Nanobody variants against an AcrR family regulator

The starting design is a nanobody that sits against a largely helical surface of its target, an AcrR family transcriptional regulator from Amycolatopsis, using all three CDR loops and part of its framework. Every structure and outcome here is a computational prediction, untested by experiment.

Target sequence: MPPETRKRAPAMAPDDRRRMIVRTVLPLVVEHGREVTTAQIARAAGIGEGTIFRVFRDKDELFDACVEAALDPAEALEMIGEIPGELALEKRLLEAVEALTAHLQRMGAAMAAVWKGRPRPEEARNRKSVTGDSRRESYDAMHSAVRELFVPDAARLRLPVDKAAALFLTMLFAQSRPMPGSPGAAEMIDVFLHGAVRE

Starting nanobody: QWQLVESGGGLVQAGGSLRLSCTASGFLSDDYILGWYRQTAGNEREWVAFIFLDIVTGYADSVKGRFTISRDNAKNTVYLQMNSLKPEDTAVYYCAAAHFGSRRRSWGQGTPVTVSS

The predicted pose of the binder on its target:
Amino acid sequence: MPPETRKRAPAMAPDDRRRMIVRTVLPLVVEHGREVTTAQIARAAGIGEGTIFRVFRDKDELFDACVEAALDPAEALEMIGEIPGELALEKRLLEAVEALTAHLQRMGAAMAAVWKGRPRPEEARNRKSVTGDSRRESYDAMHSAVRELFVPDAARLRLPVDKAAALFLTMLFAQSRPMPGSPGAAEMIDVFLHGAVRE
Amino acid sequence: QWQLVESGGGLVQAGGSLRLSCTASGFLSDDYILGWYRQTAGNEREWVAFIFLDIVTGYADSVKGRFTISRDNAKNTVYLQMNSLKPEDTAVYYCAAAHFGSRRRSWGQGTPVTVSS
């Protein structure tokens, strides 16, 4: 039984409320696409439908905000930055793969939701480009985060830290498009480290 | 302004394979999802597969494991490799491009695929 009445969200600045709603709703949009209703969103987030429409013009704007959030690697990069340097290199890389793979899966689900949407002629919206400068910026950010995972072991590496990180990301991105017989993350990291680490 | 041009359709026996190609003439920014829809007589177009940023792909349940989408950015071309074809895959296949935040699609002209028993 859902609650008889929904508690109203705490008062907060409009941008903070917008971000809170998107973070709460994003898993629903990723899982259900455009079929999720505003009533279902309101119930899951514990806020009234009126609260949603004070922040978002309509359901399409909320959906677009969720898609933009799914494309933003910031959460995955934060998780990678919090990986303890004291862990063995193999363990740090496994945690990084988990964070990046989860991000790629969210992107895929969001893009599927966009792609499945029934086309509408003549409906145009102003859109901020997500992939213009951000493609290079996203790669640079991921590379920077991953290179830091190698720094404690730099003396043990057969490659400079920057190149080891670039090679690792290349392998990870290739794995995101799985082919039959592709190795799992642990197998990939094991093979990578036996080549990349001296001795 | 760019256009989408498909090729590679034709007649094939069940169990066979075809590779569809779609070339974008002109510039297409990275903020577009590229992919394929198909349409059978009397029905609306249904999505088949998409690719975004050369990393993210998705497939309709009816084609998973049989179809593979890929992109060659140097040729500005998207491919759909269709294996283990079934008679129910018979349709006109359309290449499409969509801005990630839009419900509009830019369409190719369509390429017919017929899968015979």

Numbering runs sequentially along each chain rather than by an antibody scheme. The binder surrounds target Trp115 with Ile33, Tyr37, Trp47, Phe50, Ala96 and Ala98, while its Arg105 hydrogen-bonds to the nearby target backbone. Several hydrophobic binder side chains gather on target Met111, and the binder's Asp30 and Asp54 form salt bridges with target Arg135. Each mutant is built on the incumbent, the best design so far, and compared with it. All mutations are in the binder.

Problem: What does leucine in place of Asp30, in CDR1, do?

Solution: Predicted affinity falls. The salt bridge to target Arg135 disappears, the uncharged leucine finds no lasting partner, and the binder shifts.

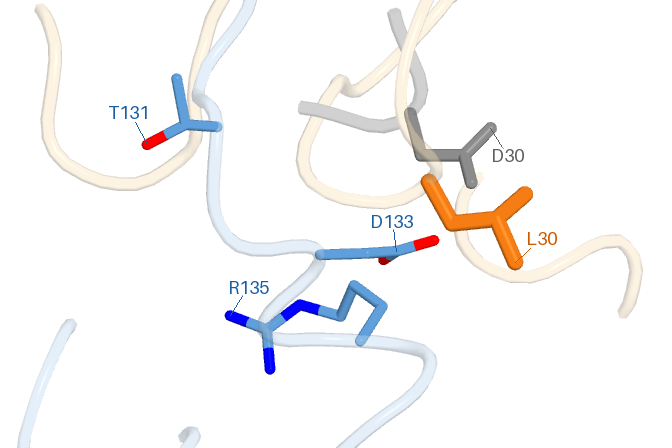
Leucine in place of Asp30 near target Thr131, Asp133 and Arg135, with the old side chain gray, the new one orange and target residues blue. Here and below, any dashes link polar atoms that lie close in one sampled model; only those that persist from model to model count as bonds in the text.

Problem: How does a mutant fare with tyrosine in place of Asp30 and, in CDR3, glutamine in place of Ser102 and glutamate in place of Arg103?

Solution: It comes out behind in the prediction. In a shifted pose, Tyr30 trades the salt bridge for contact with target Phe173, and Gln102 only grazes the surface. Glu103 escapes the like charges of target Arg34 and Arg120 but lands near target Asp64, possibly exchanging one repulsion for another.

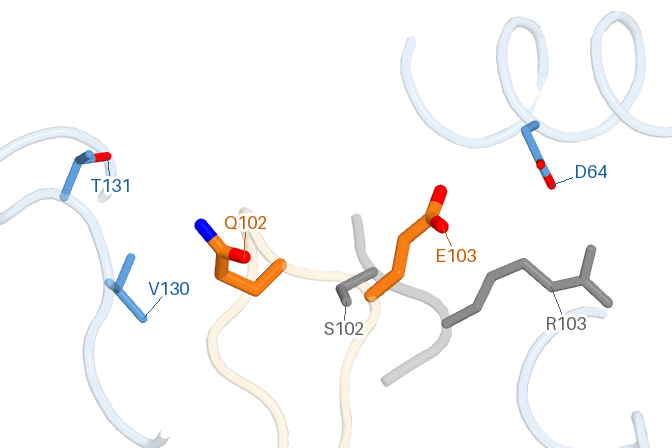
Glutamate in place of Arg103 and glutamine in place of Ser102 near target Asp64 and Thr131, with the old binder laid onto the new pose.

Problem: What about tyrosine in place of both Asp30 and CDR3's Gly101, with lysine in place of Arg103?

Solution: Predicted affinity drops. The binder shifts, and the bridge from position 30 to target Arg135 is lost, as is position 103's packing against target Arg34 and Arg120. The new side chains offer only glancing contacts in return.

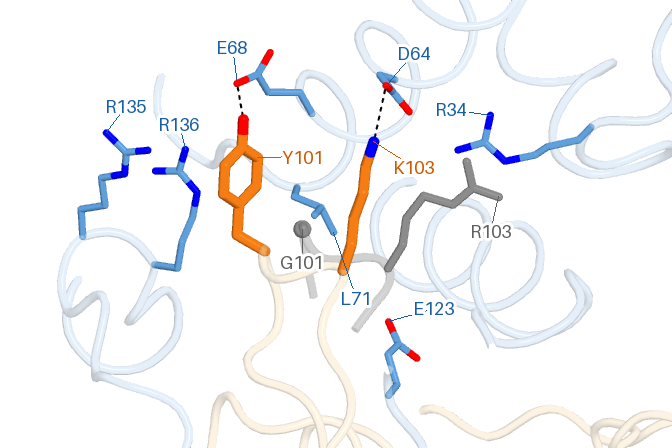
Lysine in place of Arg103 and tyrosine in place of Gly101 near target Leu71, Glu123 and Arg135, with the old binder laid onto the new pose.

Problem: What follows from glutamine in place of His99, in CDR3?

Solution: The prediction puts it behind. His99 only brushes target Val114 and Arg127, and the mutant cannot be placed reliably, so the contacts do not explain the loss.

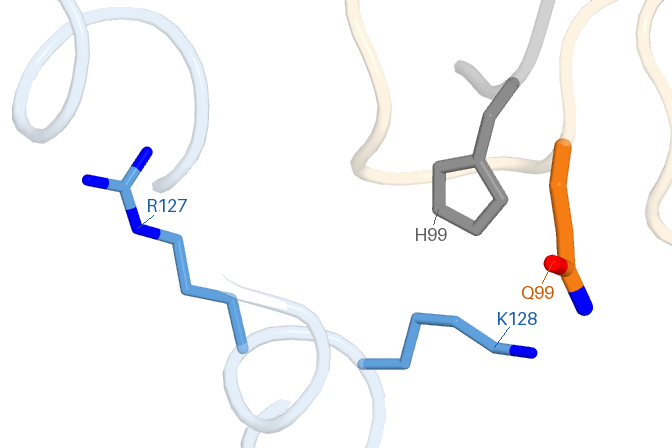
Glutamine in place of His99, with target Arg127 and Lys128.

Problem: Suppose CDR2 has glutamine in place of Asp54 and leucine in place of Ile55, while CDR3 has tryptophan in place of His99. What happens?

Solution: Predicted affinity falls steeply, and the pose is uncertain. Neutral glutamine cannot reproduce Asp54's salt bridge to target Arg135, but the other mutations, both at lightly contacting positions, may share the blame.

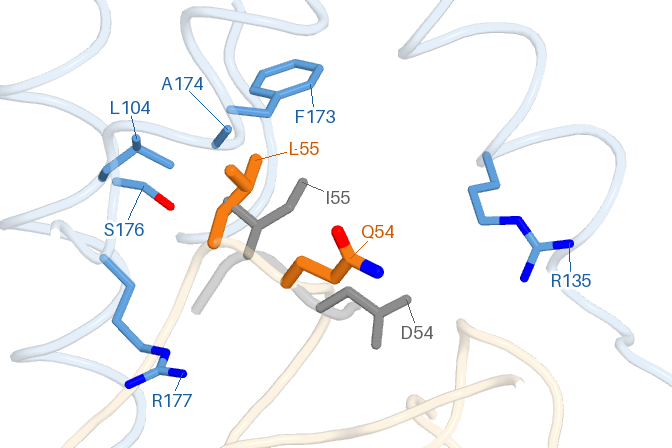
Leucine in place of Ile55 and glutamine in place of Asp54, with target Leu104, Arg135 and Arg177.

Problem: What does tryptophan in place of Phe100, in CDR3, do?

Solution: Predicted affinity rises sharply, making this mutant the incumbent. Phenylalanine rests on target Leu71, Met111 and Val130. Tryptophan keeps the first two and reaches target Val67 and Glu68, so its larger ring probably helps by covering more of that helix.

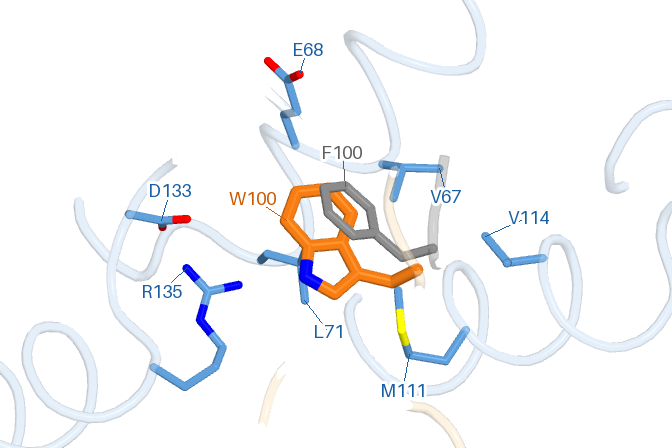
Tryptophan in place of Phe100, with target Val67, Glu68, Leu71 and Met111.

Problem: How does tyrosine in place of both Phe52 and Leu53, in CDR2, fare alongside threonine in place of His99?

Solution: The mutant comes out far behind in the prediction. Position 52 loses target Leu71, position 53 loses target Met107, and position 99 leaves target Ser129. Thinner hydrophobic packing is a plausible cause, though no mutation is isolated.

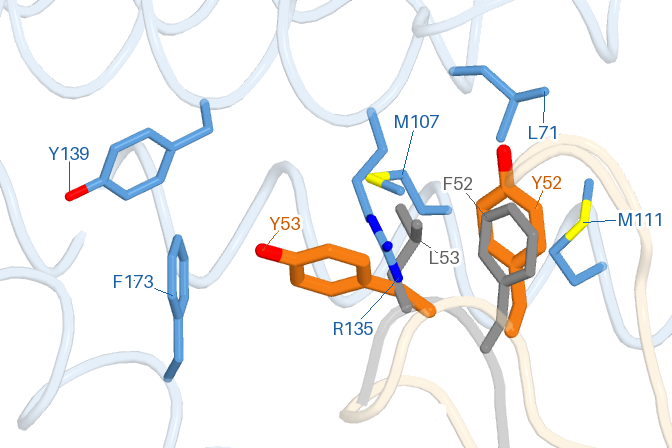
Tyrosine in place of Phe52 and Leu53, with target Leu71, Met107, Met111 and Arg135.

Problem: What results from tyrosine in place of each of Phe50 and Asp54 in CDR2 and Arg105 in CDR3?

Solution: There is a large fall in predicted affinity. As the binder shifts, position 50 loses target Met111, and position 54 loses its backbone hydrogen bond to target Arg177. Tyr105 still bonds to the backbone of target Val114 and Trp115 but, unlike arginine, misses that of Gly117.

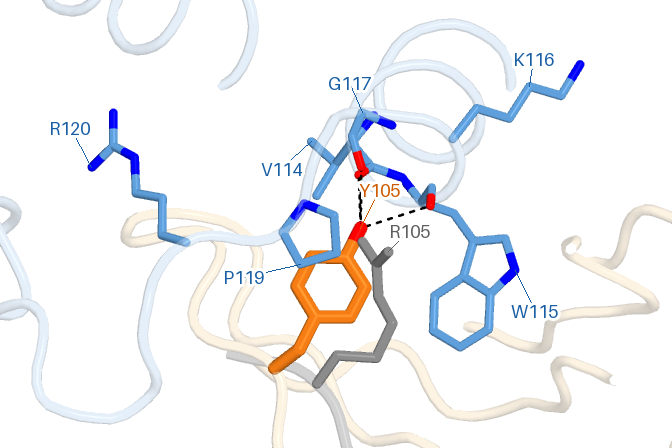
Tyrosine in place of Arg105, with target Val114, Trp115, Gly117 and Pro119.

Problem: Where does a mutant rank with arginine in place of His99, valine in place of Trp100 and glycine in place of Arg103?

Solution: It trails the incumbent in the prediction. The small valine keeps target Met111 but gives up target Val67, Glu68 and Leu71, while glycine removes a salt bridge to target Asp64. Losing hold of that helix may be the cost.

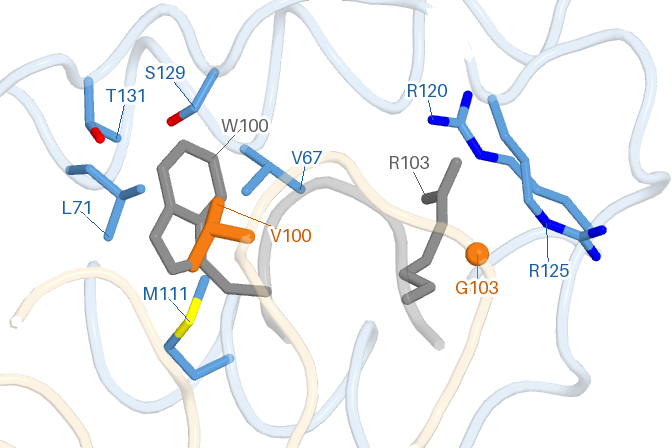
Valine in place of Trp100 and glycine in place of Arg103, with target Val67, Leu71, Met111 and Arg120.

Problem: What about tryptophan in place of CDR1's Ile33, arginine in place of Phe50 and glutamate in place of Arg103?

Solution: Predicted affinity falls a long way, and no dependable pose emerges. Ile33 and Phe50 both lie against target Met111 and Trp115, where added bulk and charge may fit poorly. Glutamate also cannot keep Arg103's bridge to target Asp64.

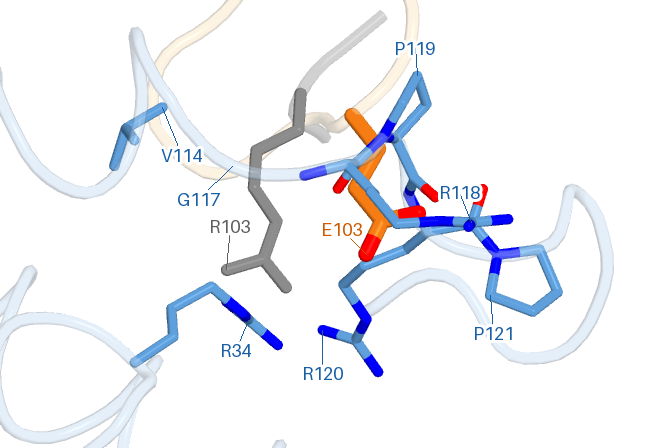
Glutamate in place of Arg103 near target Arg34 and Arg120, with the mutant laid onto the earlier design's pose.

Problem: What happens with tyrosine in place of Gly35 in CDR1, plus leucine in place of Ile51 and glutamine in place of Leu53 in CDR2?

Solution: This mutant lands far behind in the prediction, with its placement unresolved. Gly35 lies just beside target Trp115, so a ring there might crowd the site, and polar glutamine might not replace Leu53 against target Met107. Ile51 has no consistent target contact to lose.

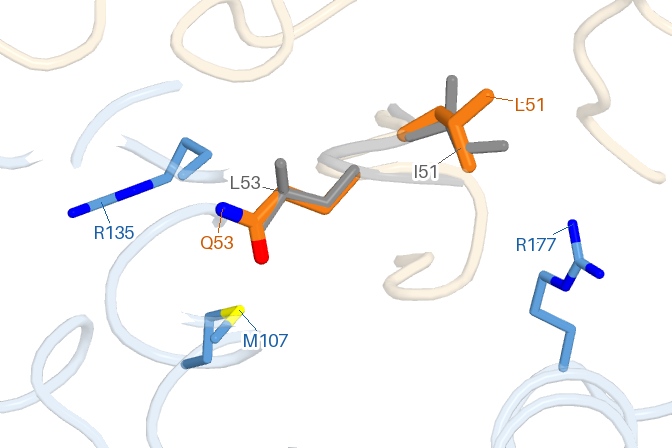
Glutamine in place of Leu53 and leucine in place of Ile51 near target Met107 and Arg135, with the mutant laid onto the earlier design's pose.

Problem: How do leucine in place of Ile33, tyrosine in place of Phe52 and glutamate in place of Ser102 fare together?

Solution: Predicted affinity is about unchanged, and the incumbent stays. Leu33 keeps target Met111, Val114 and Trp115, Tyr52 keeps target Leu71, Met107 and Met111, and Glu102 only skims the surface. Similar side chains appear tolerable at 33 and 52 when their packing survives.

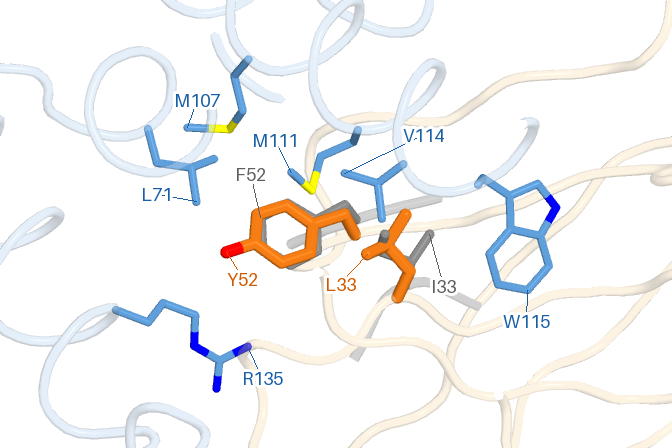
Tyrosine in place of Phe52 and leucine in place of Ile33, with target Leu71, Met107, Met111 and Trp115.

Problem: What comes of phenylalanine in place of Asp30, tyrosine in place of Ile33 and aspartate in place of Ser102?

Solution: Predicted affinity falls heavily. The binder adopts a different pose, with position 30 moving from target Arg135 to target Thr170 and Asp102 meeting that arginine instead. Tyr33 loses target Val114, again suggesting that a large ring suits position 33 poorly.

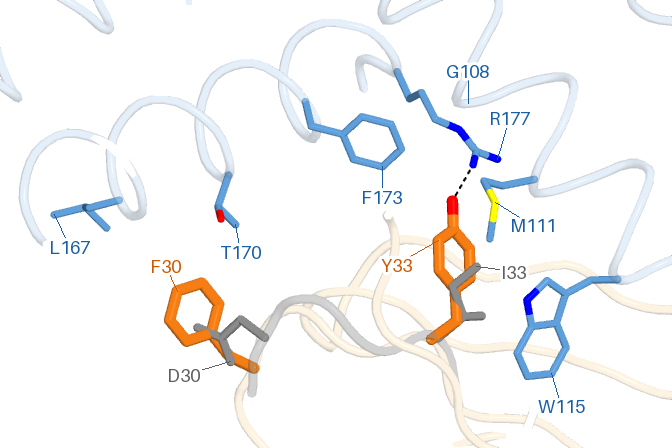
Tyrosine in place of Ile33 and phenylalanine in place of Asp30 near target Met111, Trp115 and Thr170, with the old binder laid onto the new pose.

Problem: What does leucine in place of Arg105 do?

Solution: It comes out far behind in the prediction. Arginine hydrogen-bonds to the backbone of target Val114, Trp115 and Gly117, where a helix ends and carbonyl groups tend to be exposed. Leucine lies against target Trp115 and Pro119, but its side chain cannot donate hydrogen bonds, which likely explains the loss.

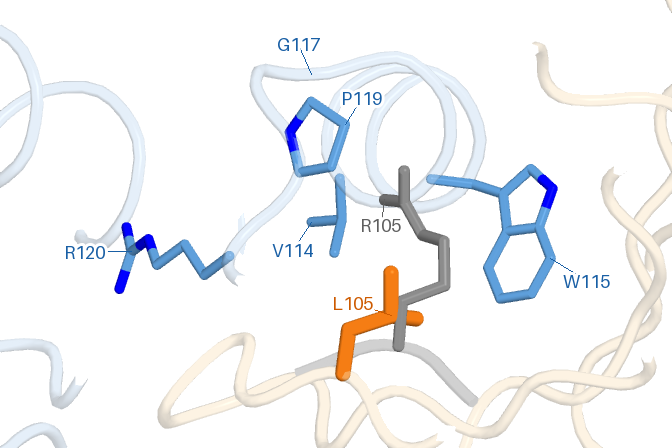
Leucine in place of Arg105, with target Val114, Trp115, Gly117 and Pro119.

Problem: Where does a mutant rank with arginine in place of His99, isoleucine in place of Trp100 and tyrosine in place of Gly101?

Solution: It comes out ahead in the prediction and becomes the incumbent, with all three mutations. Ile100 contacts only target Met111 and Val130, but Tyr101, where glycine had no partner, spreads over target Asp64, Val67, Glu68, Lys128 and Val130. Arg99 makes little contact. The ring at 101 seems to take over the helix that tryptophan covered, compensation the Val100 mutant lacks.

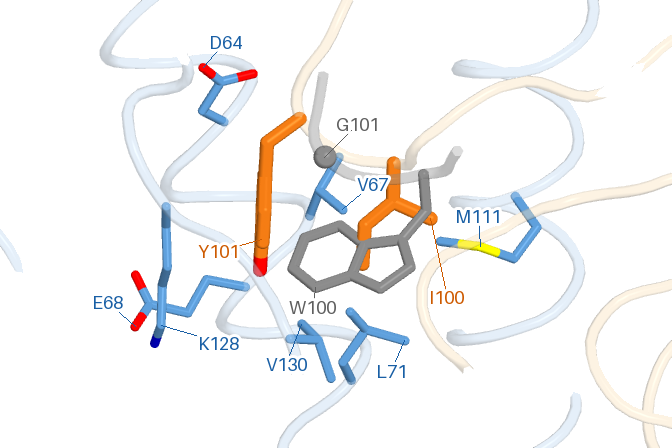
Isoleucine in place of Trp100 and tyrosine in place of Gly101, with target Asp64, Val67, Glu68 and Met111.

Problem: What follows from isoleucine in place of CDR2's Val56, phenylalanine in place of Tyr101 and glycine in place of Arg103?

Solution: The prediction is roughly level, so the incumbent remains. Phe101 keeps all of tyrosine's partners, suggesting the hydroxyl is dispensable. Ile56 holds target Leu104 and Met107 but loses target Gly108. Gly103 sheds a salt bridge to target Asp60 along with the proximity of like charges at target Arg34 and Arg120, effects that may offset each other.

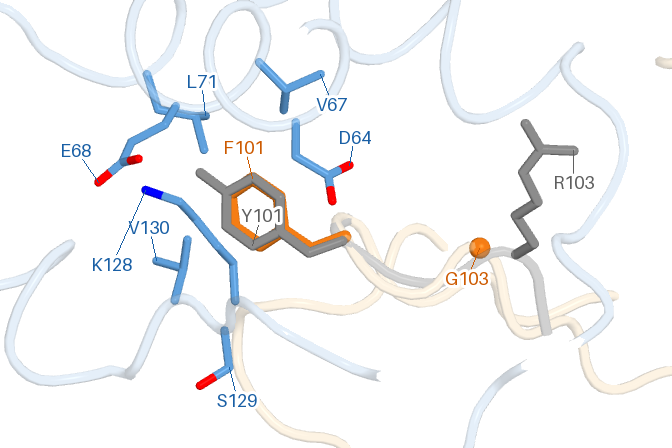
Phenylalanine in place of Tyr101 and glycine in place of Arg103, with target Asp64, Val67, Glu68 and Val130.

Problem: What about methionine in place of CDR1's Ser29, glutamate in place of CDR2's Thr57 and tryptophan in place of Arg103?

Solution: Predicted affinity falls. Position 29 has no steady partner either way, and Glu57 loosens the contact with target Arg177. Trp103 finds packing around target Ala113 and Val114 but forfeits the bridge to target Asp60 and a backbone hydrogen bond with target Arg120, perhaps a poor trade.

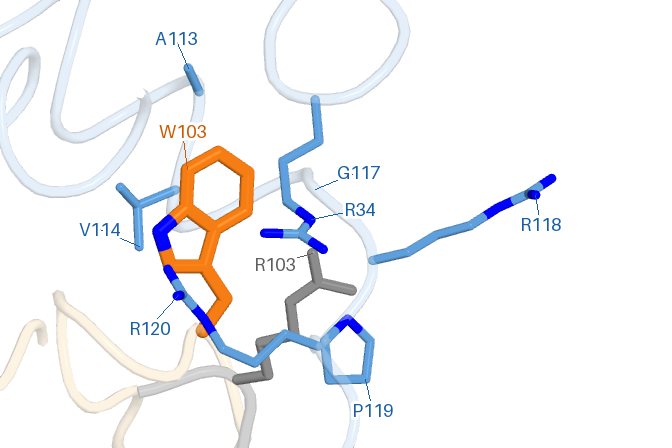
Tryptophan in place of Arg103, with target Arg34, Ala113, Val114 and Gly117.

Problem: How does a mutant fare with histidine in place of Arg99, phenylalanine in place of Tyr101 and glycine in place of Arg103?

Solution: Predicted affinity rises, and this mutant takes over as incumbent. Phe101 stays on target Asp64, Val67 and Glu68, while His99 and Gly103 touch the target only lightly. Elsewhere, binder Asp31 gains a salt bridge to target Arg135, and binder Ser102 a backbone hydrogen bond with target Arg120. The same mutations at 101 and 103 only draw level alongside Ile56 and Arg99, so restoring His99, keeping Val56, or both appear to matter.

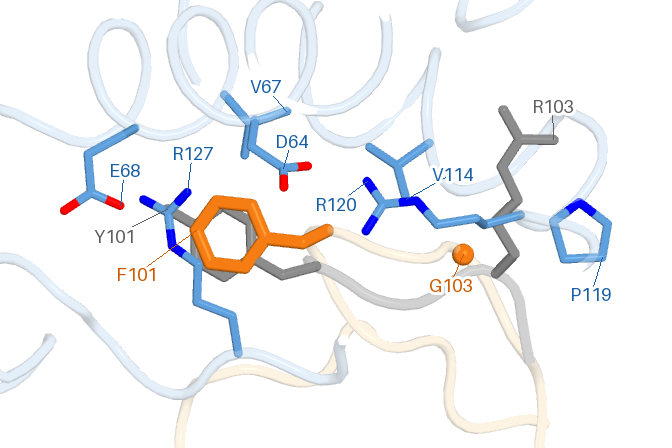
Phenylalanine in place of Tyr101 and glycine in place of Arg103, with target Asp64, Val67, Glu68 and Arg120.

This incumbent is the best design overall, far ahead of the start in predicted affinity and with a confidently modelled interface. It carries isoleucine in place of Phe100, phenylalanine in place of Gly101 and glycine in place of Arg103.

Final nanobody: QWQLVESGGGLVQAGGSLRLSCTASGFLSDDYILGWYRQTAGNEREWVAFIFLDIVTGYADSVKGRFTISRDNAKNTVYLQMNSLKPEDTAVYYCAAAHIFSGRRSWGQGTPVTVSS

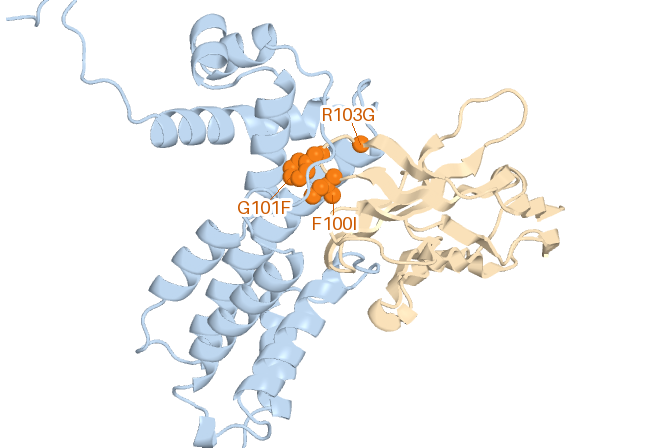
The whole final complex, with the target pale blue, the binder pale orange and side chains that differ from the start as orange spheres.

Against this target, the predictions favor a hydrophobic core around target Met107, Met111 and Trp115. The binder supplies it with aromatics at 37, 47, 50 and 52, aliphatic side chains at 33 and 56, and small residues at 35, 96 and 98. They also favor a CDR3 ring against target Val67 and Glu68, either tryptophan at 100 or phenylalanine or tyrosine at 101 beside Ile100. Around that core, they prefer arginine at 105 to bond with the target backbone, aspartates at 30, 31 and 54 near target Arg135, and histidine at 99. Position 103 can do without a side chain.

The predictions argue against replacing Arg105 or Asp30 with a hydrophobic residue, and against shrinking position 100 with no ring at 101. Large rings at 33 or 35, a charge at 50 and polar replacements for Leu53 also look unfavorable, though that evidence comes only from mutants with several mutations.